Designing a minibinder against a RES domain-containing protein

How does a small protein grip a surface made mostly of loops? This site, on a RES domain-containing protein from the Bacteroidota/Chlorobiota group, mixes exposed backbone with aromatic rings and charged side chains. A binder has to cover the nonpolar parts while compensating the polar groups for the water they lose.

The target sequence is: MFVYRISLARWAGALSGSGRPGRWNSAGQYVVYTASSRALSCLEYLVHVGGERAFMRYKLTQIEIPDKCSRQIILPASLPENWHRVQNYHLCQPVGDRWADGLESLILMVPSAIISDEFNIIINPAHPQFSQVKISEIKDFTFDQRL

The starting binder, 92 residues long, is: MRYELIEIDDSVVENKDGEKQMAVELAKNLDTGKYELFSFEFPKGNAKALIGIAKKVIPNGVIVLDTLEEAKEKALEVKEQLKKLYKEYLAQ

Co-folded model of the target and the binder:
Amino acid sequence: MFVYRISLARWAGALSGSGRPGRWNSAGQYVVYTASSRALSCLEYLVHVGGERAFMRYKLTQIEIPDKCSRQIILPASLPENWHRVQNYHLCQPVGDRWADGLESLILMVPSAIISDEFNIIINPAHPQFSQVKISEIKDFTFDQRL
Amino acid sequence: MRYELIEIDDSVVENKDGEKQMAVELAKNLDTGKYELFSFEFPKGNAKALIGIAKKVIPNGVIVLDTLEEAKEKALEVKEQLKKLYKEYLAQ
């Protein structure tokens, strides 16, 4: 399968994680967030990064995950109704933390809070199968001026 | 949470081939007005080791500071600690 990530150009050669908390991880969980499409990766970046974007250099990275690599899927029906609200990360973080700590699979597929019928893909770099994840393409990316 | 990037230093820790292994980011949290320090790792088969080093220096995944001056001073300290622990890891 292919997944997509927008990053600053200096990060594009590697699949980096940080200790930054996200919707699906508490602070200090080092996981990699990607999106199921290029368009979704753009929307996800825009909602998390403020400040001046016009003078930064970005890359759009296509990542290949072999289909035989392990995965888990979180369906929206398994979550509380209000899970997608920005104040409700605490409803999702325990799910991602248990998955990551347990090394349960290479990837966790989670519903996007922006486009609920689409998935974001979280990759655990500590999982044994992470060595099978490949960067297949890196391209320059520019946000449309109207954004 | 929304962030404004203040500074990235991606040359803090490199392996013997000159490949980046760890970086330090300083960002302003636009929701709180505080400054936050993060480490990033770029594993080449050593993710568990790099994450372990990062957790020793930034045990809660983030260091929060009130002022830019404090944050820049702390960033220098964090970089030196990451370099030290990485050298110790290589010596094993």
């Amino acid at each position: 399968m292919f997944v997509y990530r927008i990053s600053l150009a200096r990060w594009a050669g590697a699949l980096s994680g940080s200790g930054r908390p996200g919707r699906w991880n508490s602070a200090g969980q080092y996981v990699v967030y990607t999106a199921s499409s290029r368009a979704l990766s753009c929307l996800e970046y825009l909602v998390h990064v403020g400040g001046e974007r016009a003078f930064m250099r970005y890359k759009l990275t296509q990542i290949e995950i072999p289909d035989k690599c392990s995965r888990q899927i979180i369906l929206p029906a398994s979550l509380p109704e209000n899970w997608h609200r920005v104040q409700n990360y605490h409803l999702c973080q325990p799910v991602g933390d248990r998955w990551a700590d347990g090394l349960e699979s290479l990837i966790l597929m989670v519903p996007s809070a922006i486009i609920s019928d689409e998935f974001n893909i979280i990759i655990n770099p500590a999982h044994p199968q992470f060595s099978q994840v490949k960067i297949s393409e890196i391209k320059d990316f520019t946000f449309d001026q109207r954004l | 949470m929304r962030y404004e990037l203040i500074e990235i230093d991606d040359s803090v820790v490199e392996n013997k081939d000159g490949e980046k292994q760890m970086a330090v980011e300083l960002a302003k949290n636009l929701d709180t007005g505080k400054y936050e320090l993060f480490s990033f790792e770029f594993p080449k088969g050593n993710a568990k080791a790099l994450i372990g080093i990062a957790k020793k220096v930034i045990p809660n995944g983030v260091i929060v500071l009130d002022t830019l001056e404090e944050a820049k001073e702390k960033a220098l300290e964090v970089k030196e600690q990451l370099k030290k622990l990485y050298k110790e890891y290589l010596a094993q």

All structures and binding effects described here are inferred by computation, not measured. In the starting model, the binder's third strand runs along the target loop from Gly17 to Arg20, its first helix lies against target Tyr30, and several of its side chains gather around target Trp11. Each variant is compared with the working design, meaning the best one so far.

What does F42K do in the binder loop after the third strand?

Prediction: The edit is expected to be harmless, but it brings no gain and is not kept. Phe42 rests against target Trp11, Ala14 and Ser16, and lysine still reaches Trp11 and Ala14. Its hydrocarbon stem may substitute adequately for the ring.

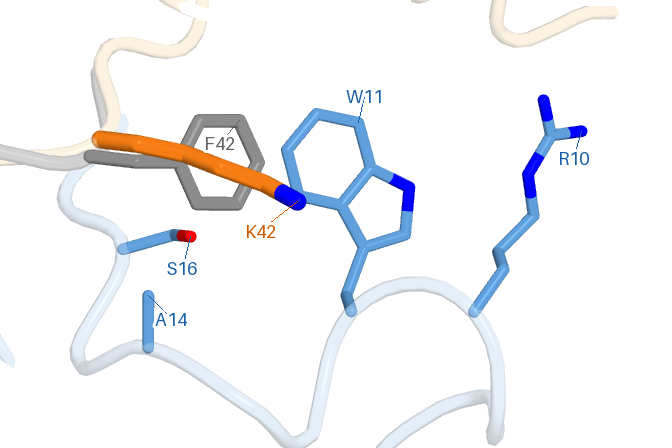
F42K is shown with the old side chain in gray, the new one in orange, and target Arg10, Trp11, Ala14 and Ser16 in blue. Here and below, any dashes link polar atoms that lie close in one sampled model; some don't hold up in repeat predictions, and the text doesn't count them.

How does the binder's second strand respond to E25F?

Prediction: The variant scores below the working design, so Glu25 stays. The glutamate forms a salt bridge with target Arg20, whereas the phenylalanine variant cannot be placed reliably on the target. Removing the arginine's negative partner is a plausible cause.

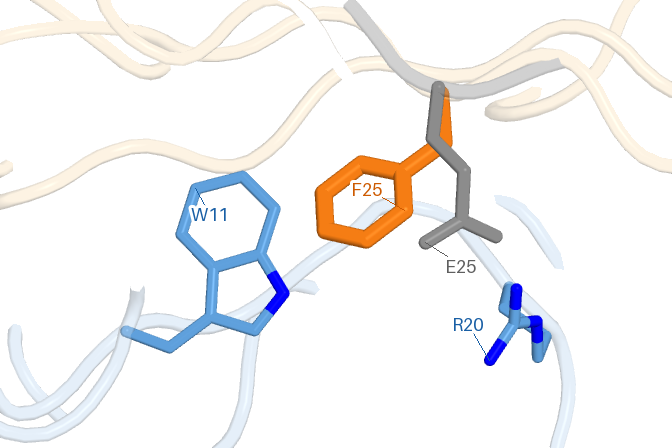
E25F is laid onto the earlier design's pose, beside target Trp11 and Arg20.

What follows from I51Y, in the binder's first helix?

Prediction: The modelled interface deteriorates, and the edit is dropped. Ile51 lies against target Tyr30, but with tyrosine the binder's position becomes uncertain. A longer, rigid side chain ending in a hydroxyl may not fit where isoleucine does.

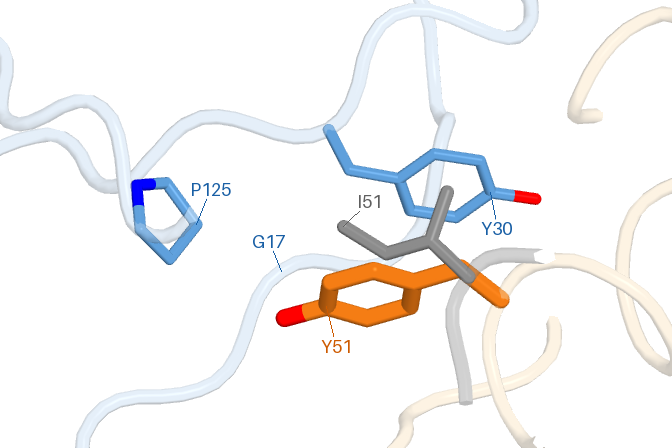
I51Y appears with target Gly17, Tyr30 and Pro125.

What happens when E25M puts methionine on the binder's second strand?

Prediction: This edit is computed to destabilize the complex and is set aside. Methionine is flexible, like glutamate, but has no charge with which to pair with target Arg20. That may be the cost, although there is no dependable arrangement to inspect.

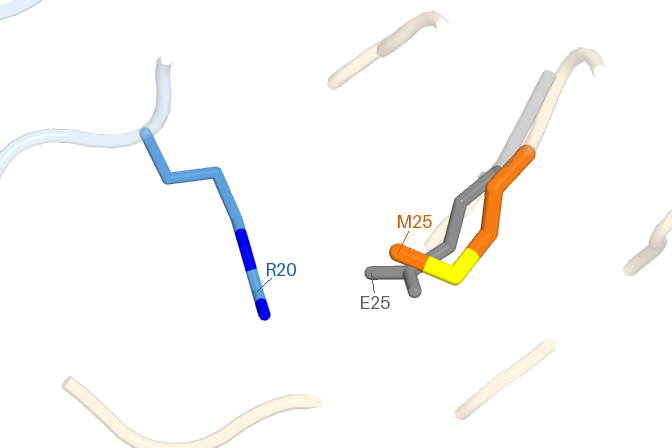
E25M is drawn beside target Arg20.

How does E41N, on the binder's third strand, compare?

Prediction: The modelled interface improves, and this variant becomes the working design. Asn41 keeps the backbone hydrogen bond to target Gly17 and the contact with Tyr30, though it no longer packs against Gly17. Nearby, binder Ser39 gains a backbone hydrogen bond to target Gly19, and binder Phe40 reaches target Trp11. A shorter, neutral side chain perhaps lets the strand settle against the loop without partly burying a charge.

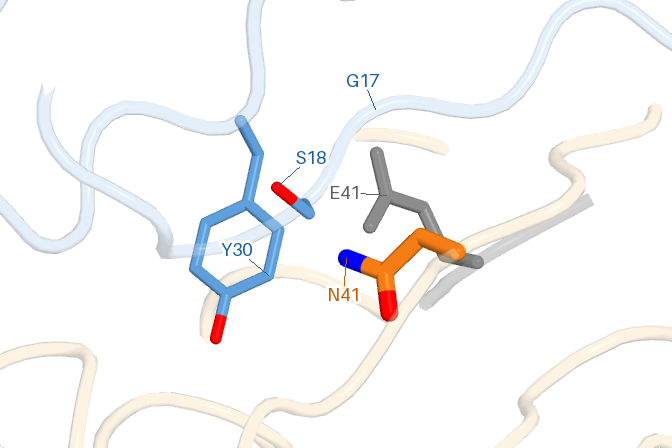
E41N is shown with target Gly17, Ser18 and Tyr30.

With Asn41 in place, what does E25L do to the binder's second strand?

Prediction: The variant scores far below the working design and is discarded. Leucine cannot make glutamate's salt bridge to target Arg20, and no trustworthy binding geometry emerges. Aromatic, flexible and branched nonpolar replacements all lose ground, suggesting that this position needs charge or at least polarity.

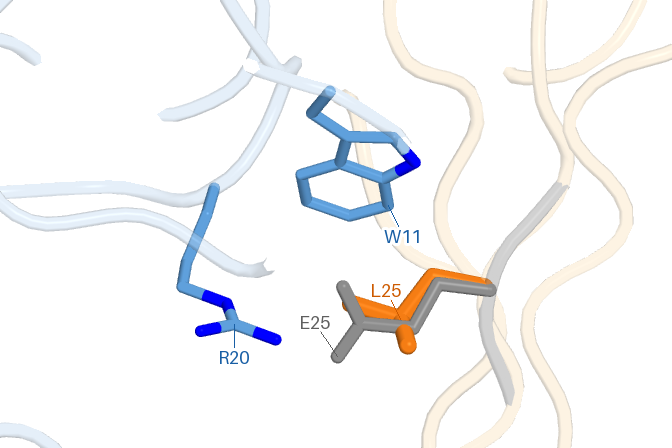
E25L is overlaid on the earlier design's pose, with target Trp11 and Arg20.

What is the effect of R2Q, in the loop at the binder's amino terminus?

Prediction: The variant scores about level with the working design, which keeps Arg2. Arginine only grazes target Gly50, and glutamine merely brushes Leu46, Val47, His48 and Gly50, as befits a peripheral position. Elsewhere, binder Tyr3 gains a hydrogen bond to target Arg20, while binder Phe40 and Lys55 meet target Ser16 and Gly28, respectively. Binder Glu25 loses its salt bridge, so these changes may offset one another.

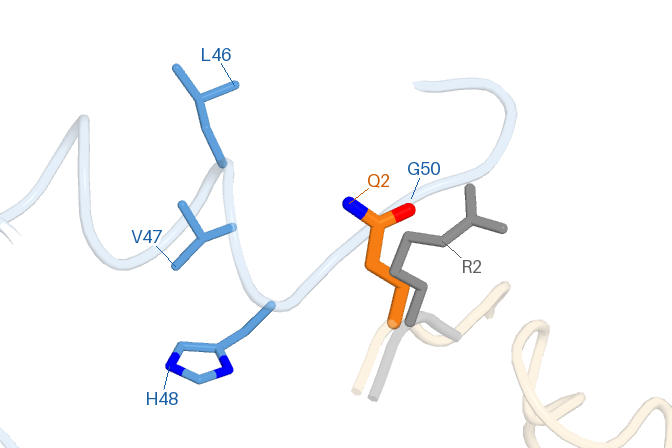
R2Q appears beside target Leu46, Val47, His48 and Gly50.

What happens when G61Q adds a side chain to a binder loop beyond the first helix?

Prediction: The edit is expected to be very harmful and is left out. Gly61 sits at the fringe of target Gly19, Ala27 and Gly28, and with glutamine the model finds no convincing placement. There may be too little room, or the binder loop may need backbone angles that glycine adopts most easily.

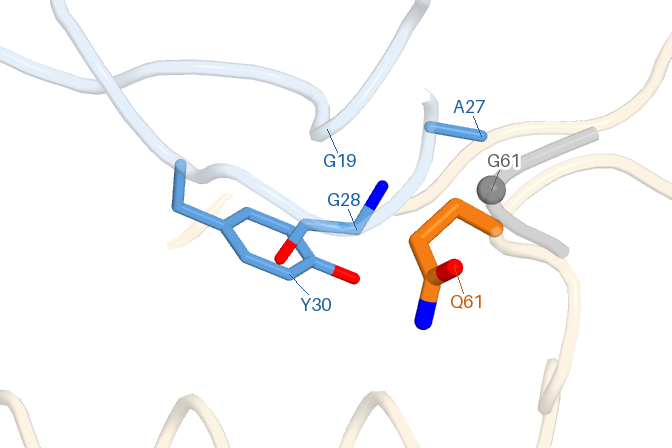
G61Q is drawn with target Gly19, Ala27, Gly28 and Tyr30.

How does the binder's third strand take F38K?

Prediction: The modelled interface deteriorates sharply, so Phe38 remains. Its ring lies against target Arg20, and aromatic faces are generally good partners for arginine. Lysine would remove that surface and bring two positive charges together, a likely explanation, although the variant's geometry is too uncertain to confirm it.

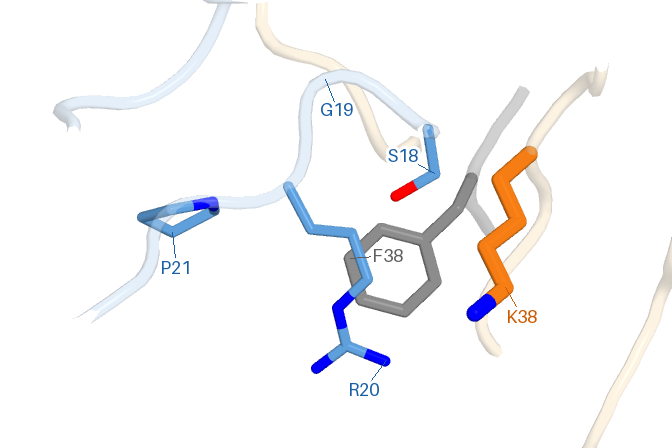
F38K is shown with target Ser18, Gly19, Arg20 and Pro21.

Where does A54N, in the binder's first helix, leave the design?

Prediction: It scores below the working design and is not adopted. Asparagine touches target Tyr30 as alanine does, but binder Ser39 loses its hydrogen bonds to Tyr30 and to the backbone of target Gly19. The larger side chain may nudge the neighbouring strand away from its partners.

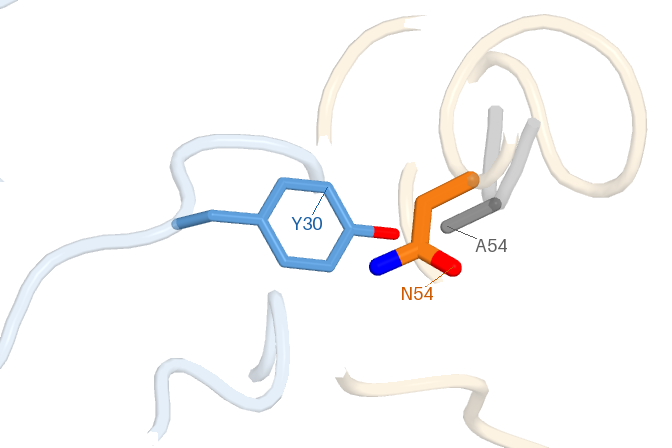
A54N appears next to target Tyr30.

What does N41W bring to the binder's third strand?

Prediction: The edit is computed to be harmful, and Asn41 stays. Tryptophan retains the backbone bond to target Gly17 and the contact with Tyr30, adding packing against Gly17 and Pro125. Binder Pro43 also meets target Leu15, while binder Ile8 leaves target Arg10. These contacts do not readily explain the decline, though the bulky ring may fit awkwardly.

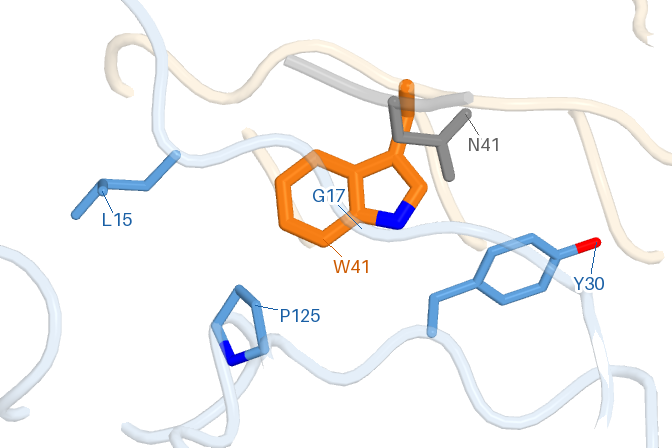
N41W is drawn with target Leu15, Gly17, Tyr30 and Pro125.

How does A54F, an aromatic edit in the binder's first helix, fare?

Prediction: It is expected to destabilize the complex, so Ala54 is retained. Contact with target Tyr30 persists, but binder Ser39 loses its backbone bond to target Gly19, and binder Phe42 parts from target Ser16. Polar and nonpolar replacements disrupt the same backbone bond, which points to size as the problem.

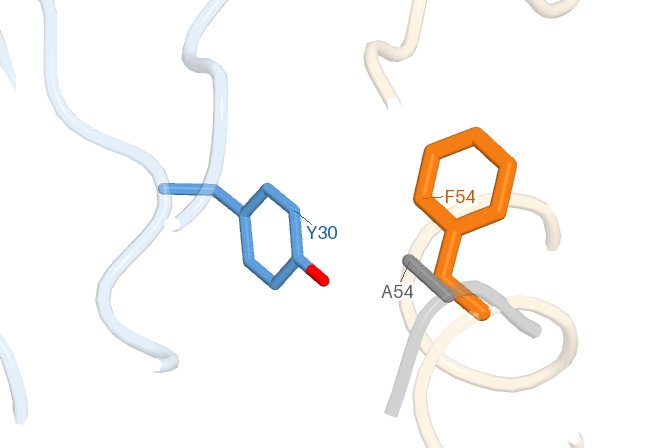
A54F is shown beside target Tyr30.

What comes of N41I on the binder's third strand?

Prediction: The variant scores far above the working design and replaces it. Ile41 preserves the backbone bond to target Gly17 and the contact with Tyr30, and also packs against Gly17. Binder Glu25, Pro43 and Val62 gain packing with target Arg20, Phe130 and Ala27, respectively, while binder Ile8 loses target Arg10. Isoleucine is compact, nonpolar and well suited to strands, a combination that may explain its advantage over glutamate, asparagine and tryptophan.

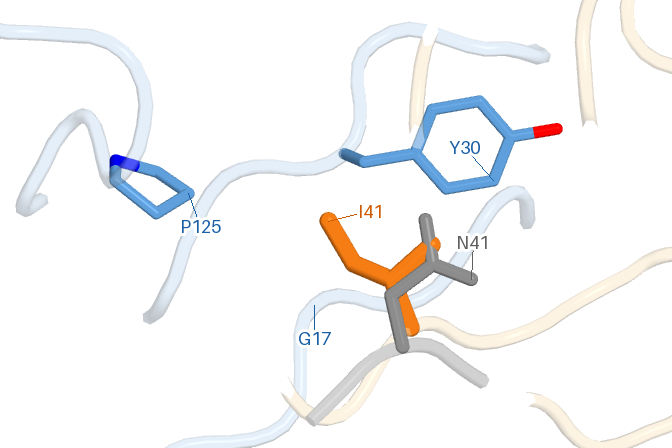
N41I appears with target Gly17, Tyr30 and Pro125.

On the same binder strand, what does S39N change?

Prediction: The modelled interface holds about steady, and the working design keeps Ser39. Asparagine maintains the backbone bond to target Gly19 and trades serine's hydrogen bond to target Tyr30 for packing against it. That particular hydrogen bond therefore seems replaceable.

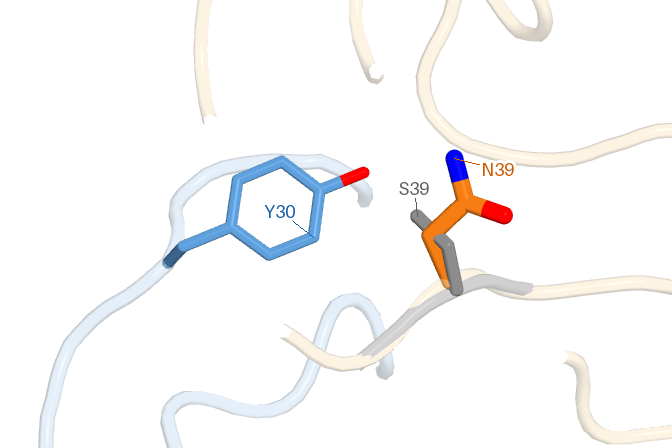
S39N is drawn next to target Tyr30.

How does the binder loop beyond the first helix respond to G61L?

Prediction: The edit is computed to destabilize the complex greatly and is rejected. Glycine's faint contacts with target Gly19, Ala27 and Gly28 give way to an unresolved binding mode. Since leucine and glutamine both fare so poorly, space or backbone shape probably matters more here than polarity.

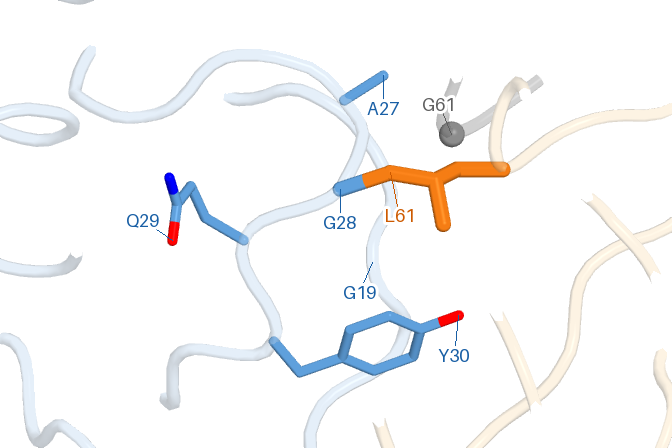
G61L is shown with target Gly19, Ala27, Gly28, Gln29 and Tyr30.

What does F40I do in the binder's third strand?

Prediction: The edit is expected to be helpful and joins the working design. Isoleucine touches target Trp11 and Ser18 just as phenylalanine does, while binder Glu25 loses its packing against target Arg20 but keeps the salt bridge. The contacts alone do not account for the gain. Isoleucine branches close to the backbone, which may steady the strand.

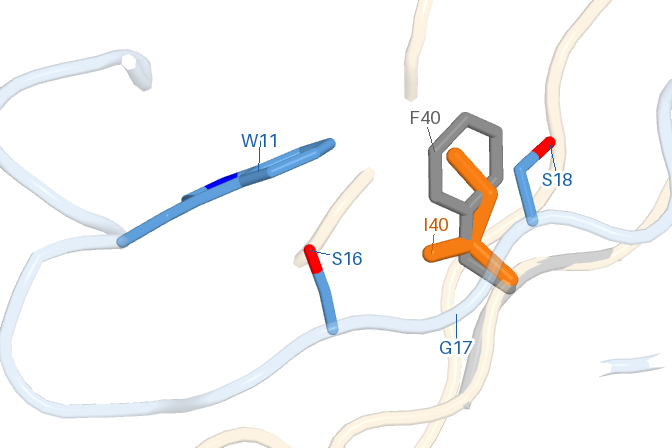
F40I appears with target Trp11, Ser16, Gly17 and Ser18.

This variant is the best overall. It differs from the start by F40I and E41I, scores far above it, and has a confidently predicted interface.

Its sequence is: MRYELIEIDDSVVENKDGEKQMAVELAKNLDTGKYELFSIIFPKGNAKALIGIAKKVIPNGVIVLDTLEEAKEKALEVKEQLKKLYKEYLAQ

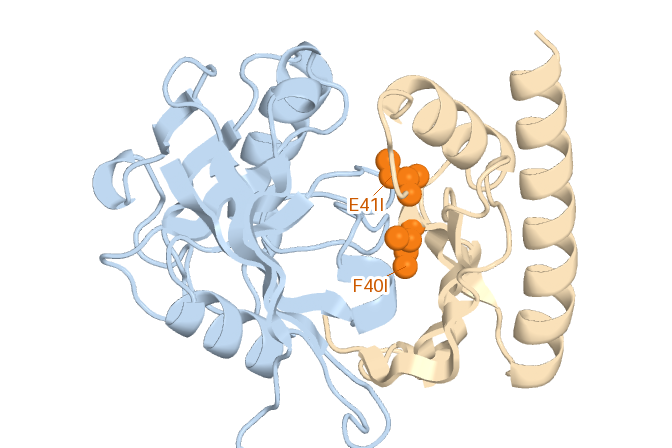
The whole final complex shows the target in pale blue and the binder in pale orange, with the side chains changed by F40I and E41I as orange spheres.

What, then, does this target want from a binder? The predictions favor a strand that pairs with the target's loop, through backbone hydrogen bonds from binder positions 39 and 41 to target Gly19 and Gly17. They favor compact, branched, nonpolar side chains at binder positions 40 and 41, with Ile40 against target Trp11 and Ser18, and Ile41 against target Gly17 and Tyr30. Around target Arg20, they prefer the binder's aromatic Phe38 and acidic Glu25. Beside target Tyr30, they prefer the binder's aliphatic Ile51 and small Ala54.

The edits to avoid in the binder, on these predictions, are nonpolar replacements for Glu25, lysine at position 38, bulky rings at 41 or 51, and larger residues in place of Ala54 or Gly61, even though that glycine makes little contact. Binder positions 2, 39 and 42 each tolerate the one alternative tried, so they appear to offer more freedom.